# Reading a minibinder's interface with lysozyme

The binder covers a surface of lysozyme made of both helices and loops. One loop presents charged side chains, a neighbouring helical stretch exposes backbone for hydrogen bonding, and a patch of tryptophan, tyrosine and lysine leads into a glycine-rich turn.

The lysozyme sequence is: MKFRASNLLIQKLKEFEGLRLVAYKPTKAERWYTIGYGHSAGDVRAGMRITEEKAEELLKRDLFFVEKFINGIPKVKTQGQFDALVSFTYNVGIGNLKRSTLLKKIMHDAPTSEIQREFMKWVYSGGKKLDGLVKRRRWESQRWVE

The starting design, a helical minibinder of 88 residues, is: MKTYEDAFDELAAEFGGPANYGFLRSLYAVLLAGLPNLEAVIEALKKARDEYLARIKKGLTEEQYKIQKAAINSAYDYFVKLLKEADQ

All structures and effects described here come from computation, and none from experiment. Each mutant is made from the best design so far and compared with it.

## The helical stretch and the loops around it

The mutant E14G is predicted to bind worse than the starting design. In binder helix 1, E14 makes backbone hydrogen bonds with target I94 and G95 and a salt bridge with K98. With glycine there, the binder has no reliable placement. Glycine removes the charge and loosens the helix, and either change could account for the loss.

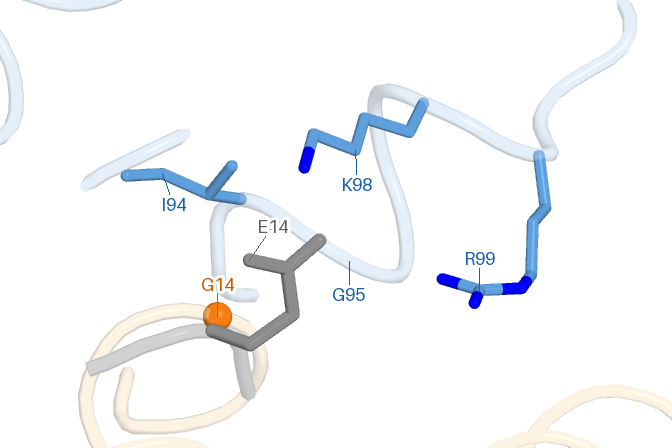
E14G overlaid on the earlier pose near target I94, G95, K98 and R99, with the old side chain gray, the new one orange and target residues blue. Each close-up shows one of several predicted models, with close polar atoms joined by dashes; only those that persist from model to model count as bonds in the text.

F15I+Y28W+Q68V is also expected to hurt. Binder F15 lies against target G95 and N96, Q68 rests on target Y124, and Y28 has no steady partner. The mutant's position on lysozyme is uncertain. Isoleucine and valine branch close to the backbone and may suit these helices poorly, but the effects of the replacements cannot be separated.

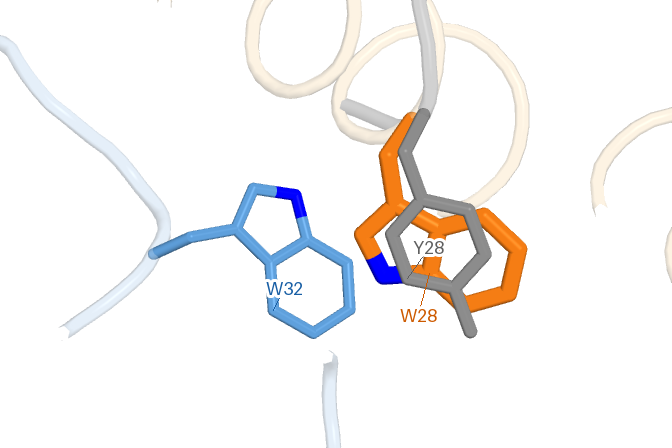
Y28W, laid onto the earlier pose, beside target W32.

With I56H, predicted binding is worse. I56, in binder helix 3, covers target G126 and G127, and no dependable arrangement emerges for the histidine mutant. A glycine turn offers mostly bare backbone, which an aliphatic side chain may cover more easily than a rigid, polar ring.

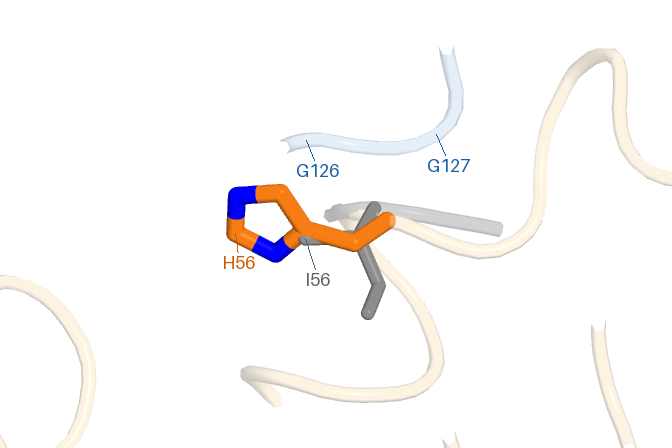
I56H next to target G126 and G127.

The combination F15M+R25V+A71G is predicted to bind worse. It alters binder F15 on target G95 and N96, R25 in its salt bridge with target E30, and A71 against target W122. Valine cannot form that bridge, and glycine has no methyl group to lay on the tryptophan. The complex is poorly defined, though, and no single replacement can be blamed.

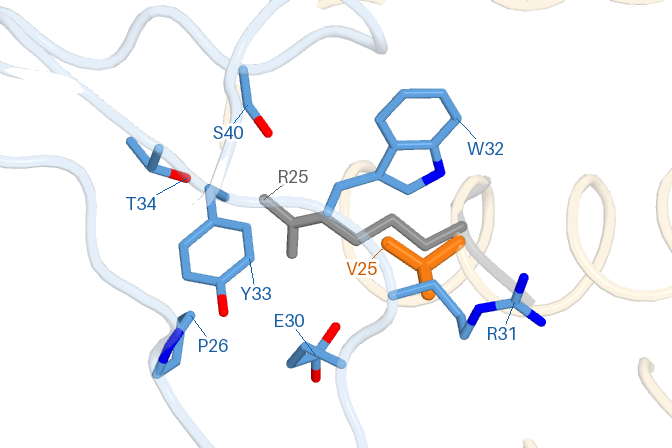
R25V superimposed on the earlier pose, among target residues including E30, R31 and W32.

L60D is expected to hurt. L60 sits in the binder loop between helices 3 and 4, touching target Y124 and G127. The mutant cannot be placed with confidence, but a short, charged side chain is probably a poor substitute for leucine against an aromatic ring.

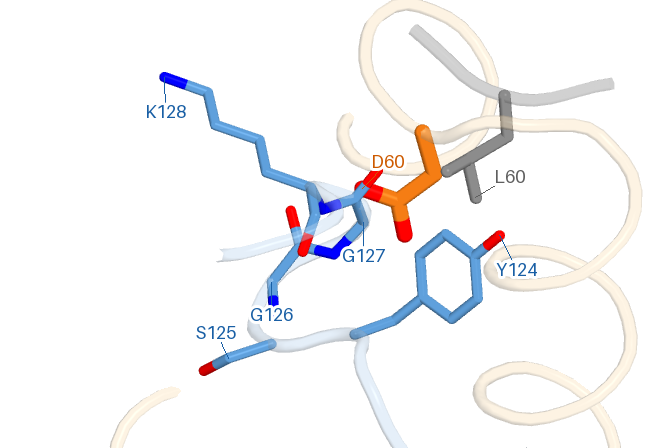
L60D on the earlier pose, alongside the target segment from Y124 to K128.

F15Y leaves predicted binding about the same. Tyrosine lies on target G95 and N96 as phenylalanine does, and elsewhere binder S74 gains a hydrogen bond to target R99. The site appears to accept either ring, with no clear benefit from the hydroxyl. The starting design remains the best design so far.

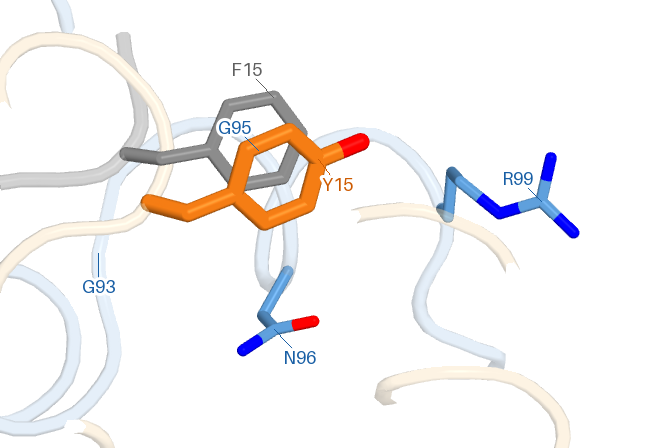
F15Y with target G93, G95, N96 and R99.

## Helix 2 and the turn leading into it

The L32Y mutant is predicted to bind worse. Binder L32 has no persistent contact with lysozyme at this stage, and the mutant has no well-defined pose, so the contacts do not explain the result.

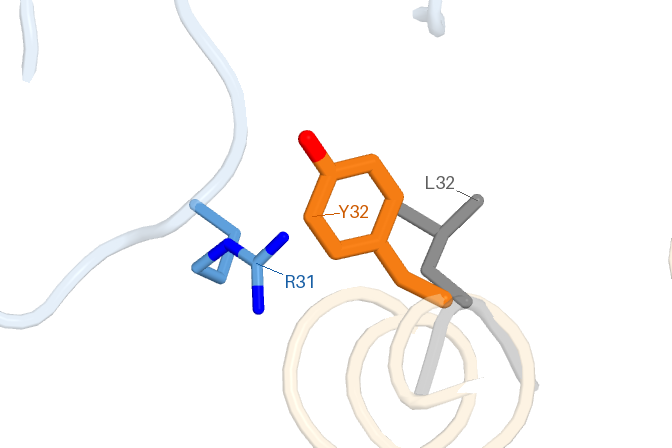
L32Y overlaid on the earlier pose near target R31.

R25Q is expected to hurt as well. Binder R25 lies against target E30 and pairs with its carboxylate. Glutamine is polar but shorter and neutral, and with it the binding geometry becomes uncertain. This suggests that arginine's charge or reach matters here.

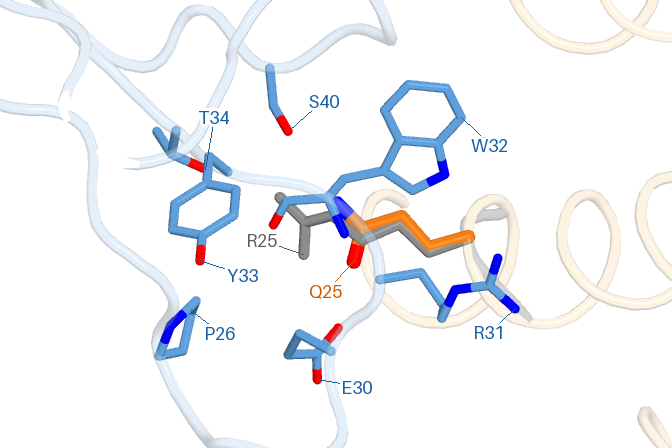
R25Q on the earlier pose, with target P26, E30 to T34, and S40.

Reversing the charge with R25E likewise gives worse predicted binding. No trustworthy placement results, but in the original arrangement the new carboxylate would be near target E30. Repulsion is plausible, although the loss of arginine's salt bridge is the simpler explanation because it also covers glutamine and valine.

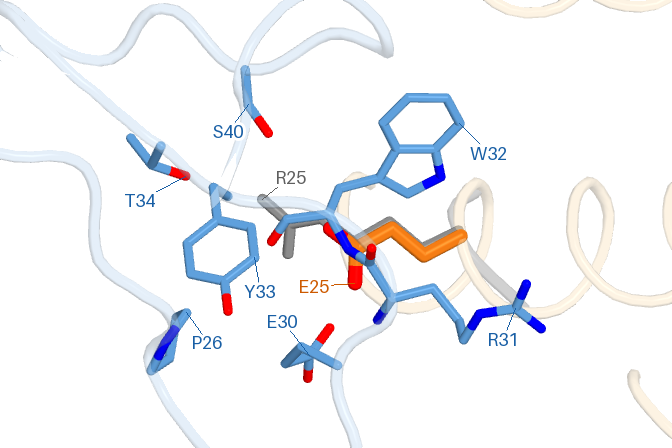
R25E laid onto the earlier pose, near target residues including E30, R31 and T34.

G17S is predicted to bind worse. G17, in the binder turn before helix 2, only grazes target Y90 and N91, and the serine mutant's pose is unresolved. Lost contacts explain little here. The turn may need glycine's backbone freedom, or it may lack room for a side chain.

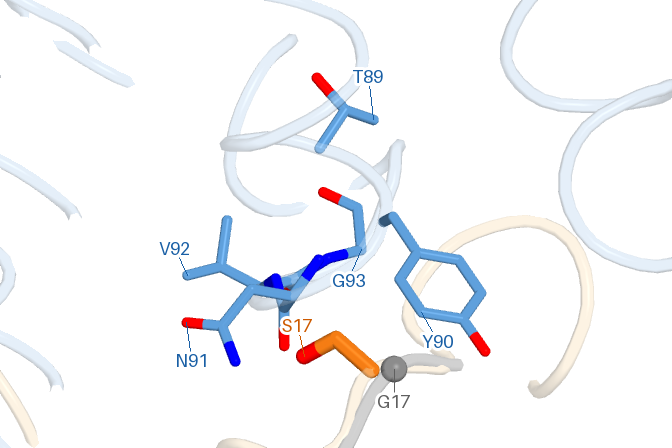
G17S superimposed on the earlier pose beside target T89 to G93.

## Helix 4 and the lysine and tryptophan patch

I67E is expected to help greatly. Binder I67 has no steady partner, whereas glutamate hydrogen-bonds to the backbone and side chain of target T101, lies against K121 and W122, and forms a salt bridge with K121. These interactions apparently outweigh the nearby negative charge of target E118.

Elsewhere, binder Y52 gains a hydrogen bond to the backbone of target G126, while binder G16 loses its bond to target G93 and packing on the glycine turn thins. The I67E mutant becomes the best design so far.

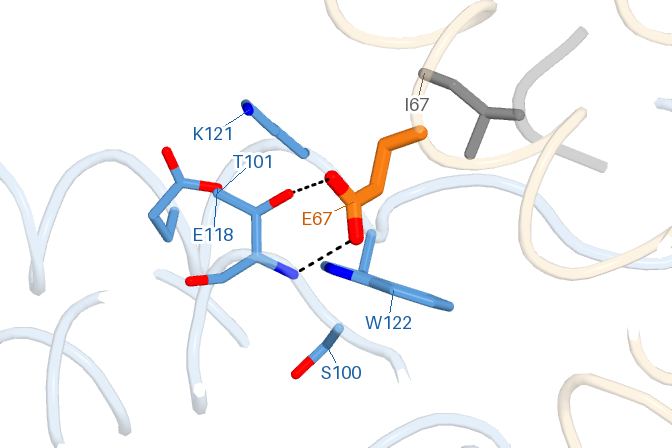
I67E among target S100, T101, E118, K121 and W122.

## The charged loop and the glycine turn

On that background, Y28E+R55K+I56V is predicted to bind far worse. Binder Y28 now rests on target E30 and R31, while R55 skims target G126 and G127 and I56 touches G127. The mutant lacks a reliable pose. Since it changes contacts with both loops, it cannot show by itself which matters more.

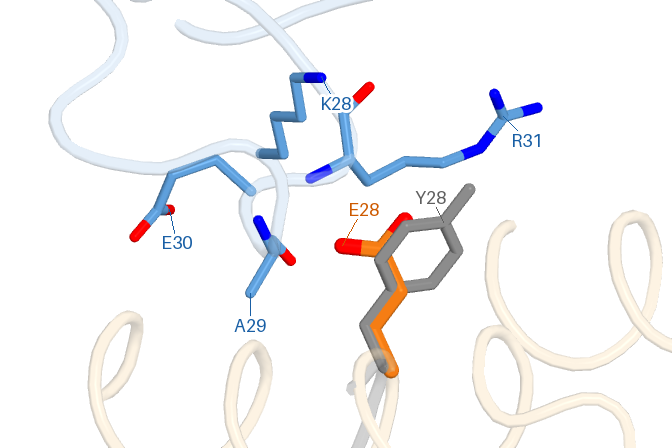
Y28E from the combined mutant, overlaid on the earlier pose near target K28, A29, E30 and R31.

Y28E alone is also expected to hurt badly, and again the binder's placement is uncertain. This replacement is therefore enough for a large predicted loss, though that does not clear R55K or I56V. It removes a broad ring from the target loop and puts an acid near target E30, a cost that neighbouring R31 apparently cannot offset.

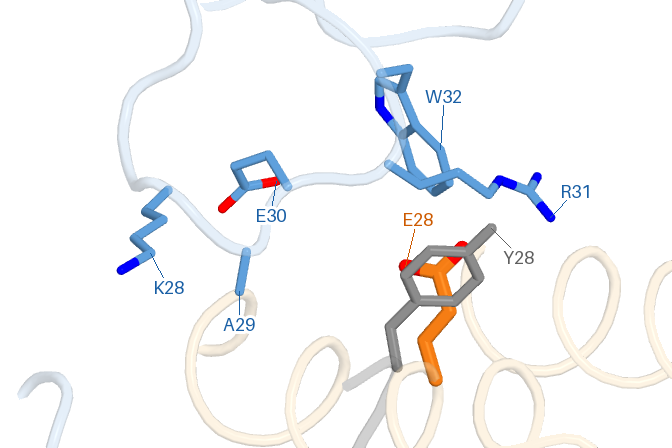
Y28E beside the target loop from K28 to W32.

Y52L is predicted to bind better. In binder helix 3, the tyrosine's hydrogen bond to the backbone of target G126 gives way to a leucine that only brushes G127. Meanwhile binder E14 gains a salt bridge with target R99, and G16 recovers its backbone bond with target G93. The smaller side chain may let the rest of the binder seat more comfortably. Y52L is carried forward with I67E.

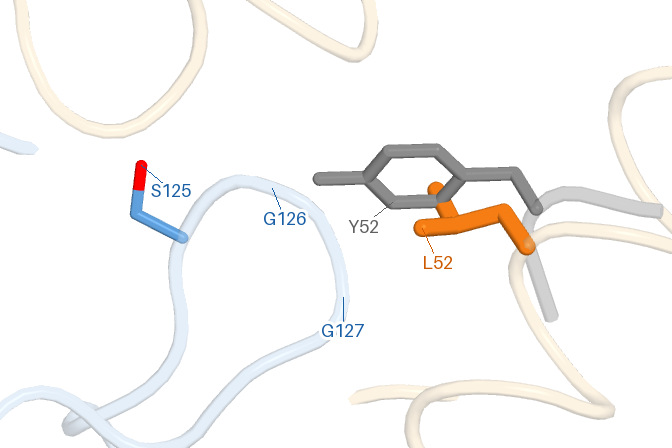
Y52L near target S125, G126 and G127.

## Polar contacts across the interface

Together, F15Y+Y21R+A75Q are expected to help. Binder Y21 makes only glancing contact with target T34 and G38, whereas arginine hydrogen-bonds to the G38 backbone. In binder helix 4, Q75 reaches target N96 with a hydrogen bond where alanine has no stable contact. Y15 stays on target G95 and N96 but lacks phenylalanine's contact with R99.

Binder A19 also gains packing on target L133, while the links from binder E14, G16 and N20 to target R99, G93 and V92, respectively, are lost. F15Y made little difference earlier, so the new hydrogen bonds are a plausible source of the gain, but neither is tested alone. All three replacements join the best design so far.

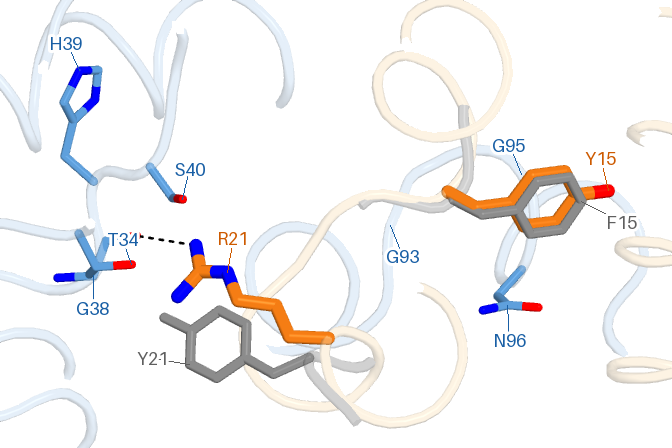
F15Y and Y21R with target residues including T34, G38, G95 and N96.

Restoring tyrosine with L52Y makes predicted binding far worse. The ring covers target G126 and G127 and hydrogen-bonds to the G127 backbone, yet binder E67 loses its salt bridge with target K121. Leucine is thus favored in both backgrounds despite touching less. Tyrosine's local contacts may come at the price of a poorer fit elsewhere.

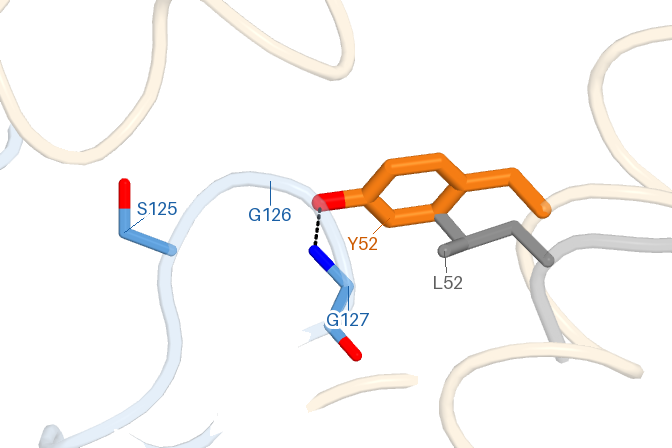
L52Y beside target S125, G126 and G127.

E14Q is expected to hurt severely. Binder Q14 keeps the backbone hydrogen bonds with target I94 and G95 but loses the packing on G95 and the salt bridge with K98. Binder P18 also loses contact with target E17, and E67 its bridge to target K121. Glutamine is almost the same size as glutamate, so this result, together with E14G, points to the importance of the charge.

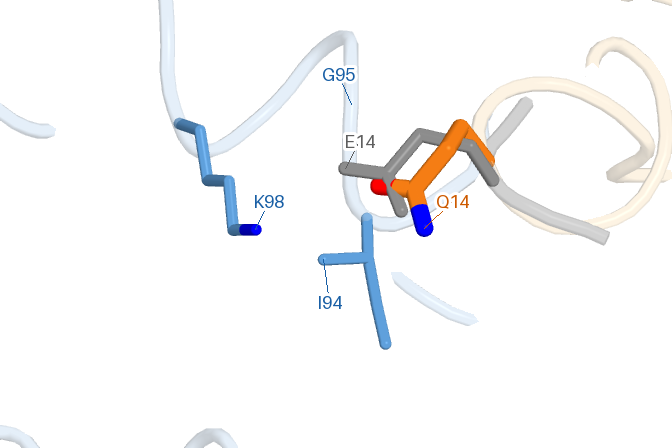
E14Q with target I94, G95 and K98.

The A19E mutant is predicted to bind much worse. Locally, at the start of binder helix 2, little changes: glutamate keeps the backbone bond with target N91 and the packing on N91 and L133, and it hydrogen-bonds to S125 as alanine's backbone does. Farther away, binder E67 loses its packing and salt bridge with target K121, and Q68 loses its bond to that residue's backbone. Accommodating a larger, charged side chain may shift helix 4 away from its partners.

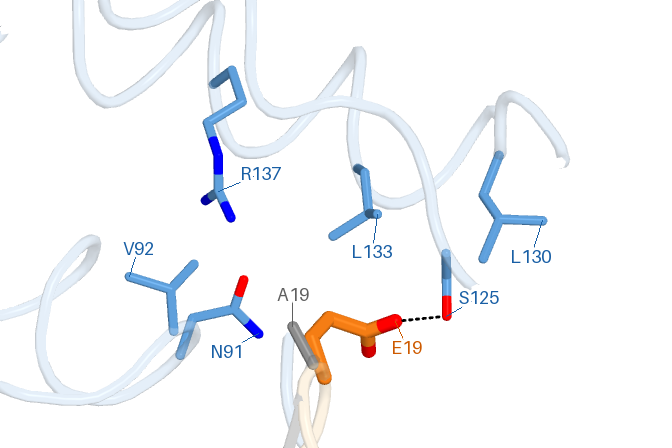
A19E among target N91, V92, S125, L130, L133 and R137.

## The interface as a whole

The best design overall carries F15Y+Y21R+Y52L+I67E+A75Q. It is predicted to bind far better than the start, and its interface is modelled with confidence.

Its sequence is: MKTYEDAFDELAAEYGGPANRGFLRSLYAVLLAGLPNLEAVIEALKKARDELLARIKKGLTEEQYKEQKAAINSQYDYFVKLLKEADQ

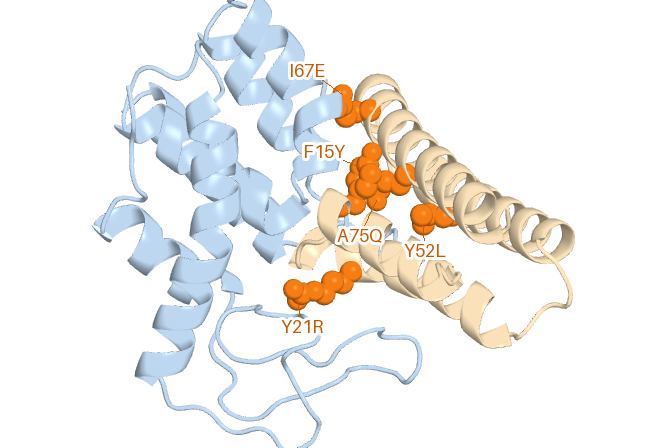
The whole final complex, with lysozyme pale blue, the binder pale orange and side chains that differ from the start as orange spheres.

The predictions favor a binder that matches lysozyme's charges at separate sites. Glutamate at binder position 67 meets target T101 and K121, glutamate at 14 pairs with target K98, and arginine at 25 pairs with target E30. Backbone hydrogen bonds from binder positions 14 and 19 hold the target's helical stretch.

Around these anchors, the predictions favor tyrosine at binder position 28 against the charged loop, either phenylalanine or tyrosine at 15, and aliphatic side chains at 52, 56 and 60 near the glycine turn and target Y124. Small residues suit binder positions 17 and 19. Arginine at 21 and glutamine at 75 supply hydrogen bonds, although their support comes only from a combined mutant.

The changes to avoid are neutralizing binder E14 or R25, placing acids at 19, 25, 28 or 60, and putting rings at 32, 52 or 56. On this surface, an extra local contact is not expected to help if it disturbs the anchors elsewhere.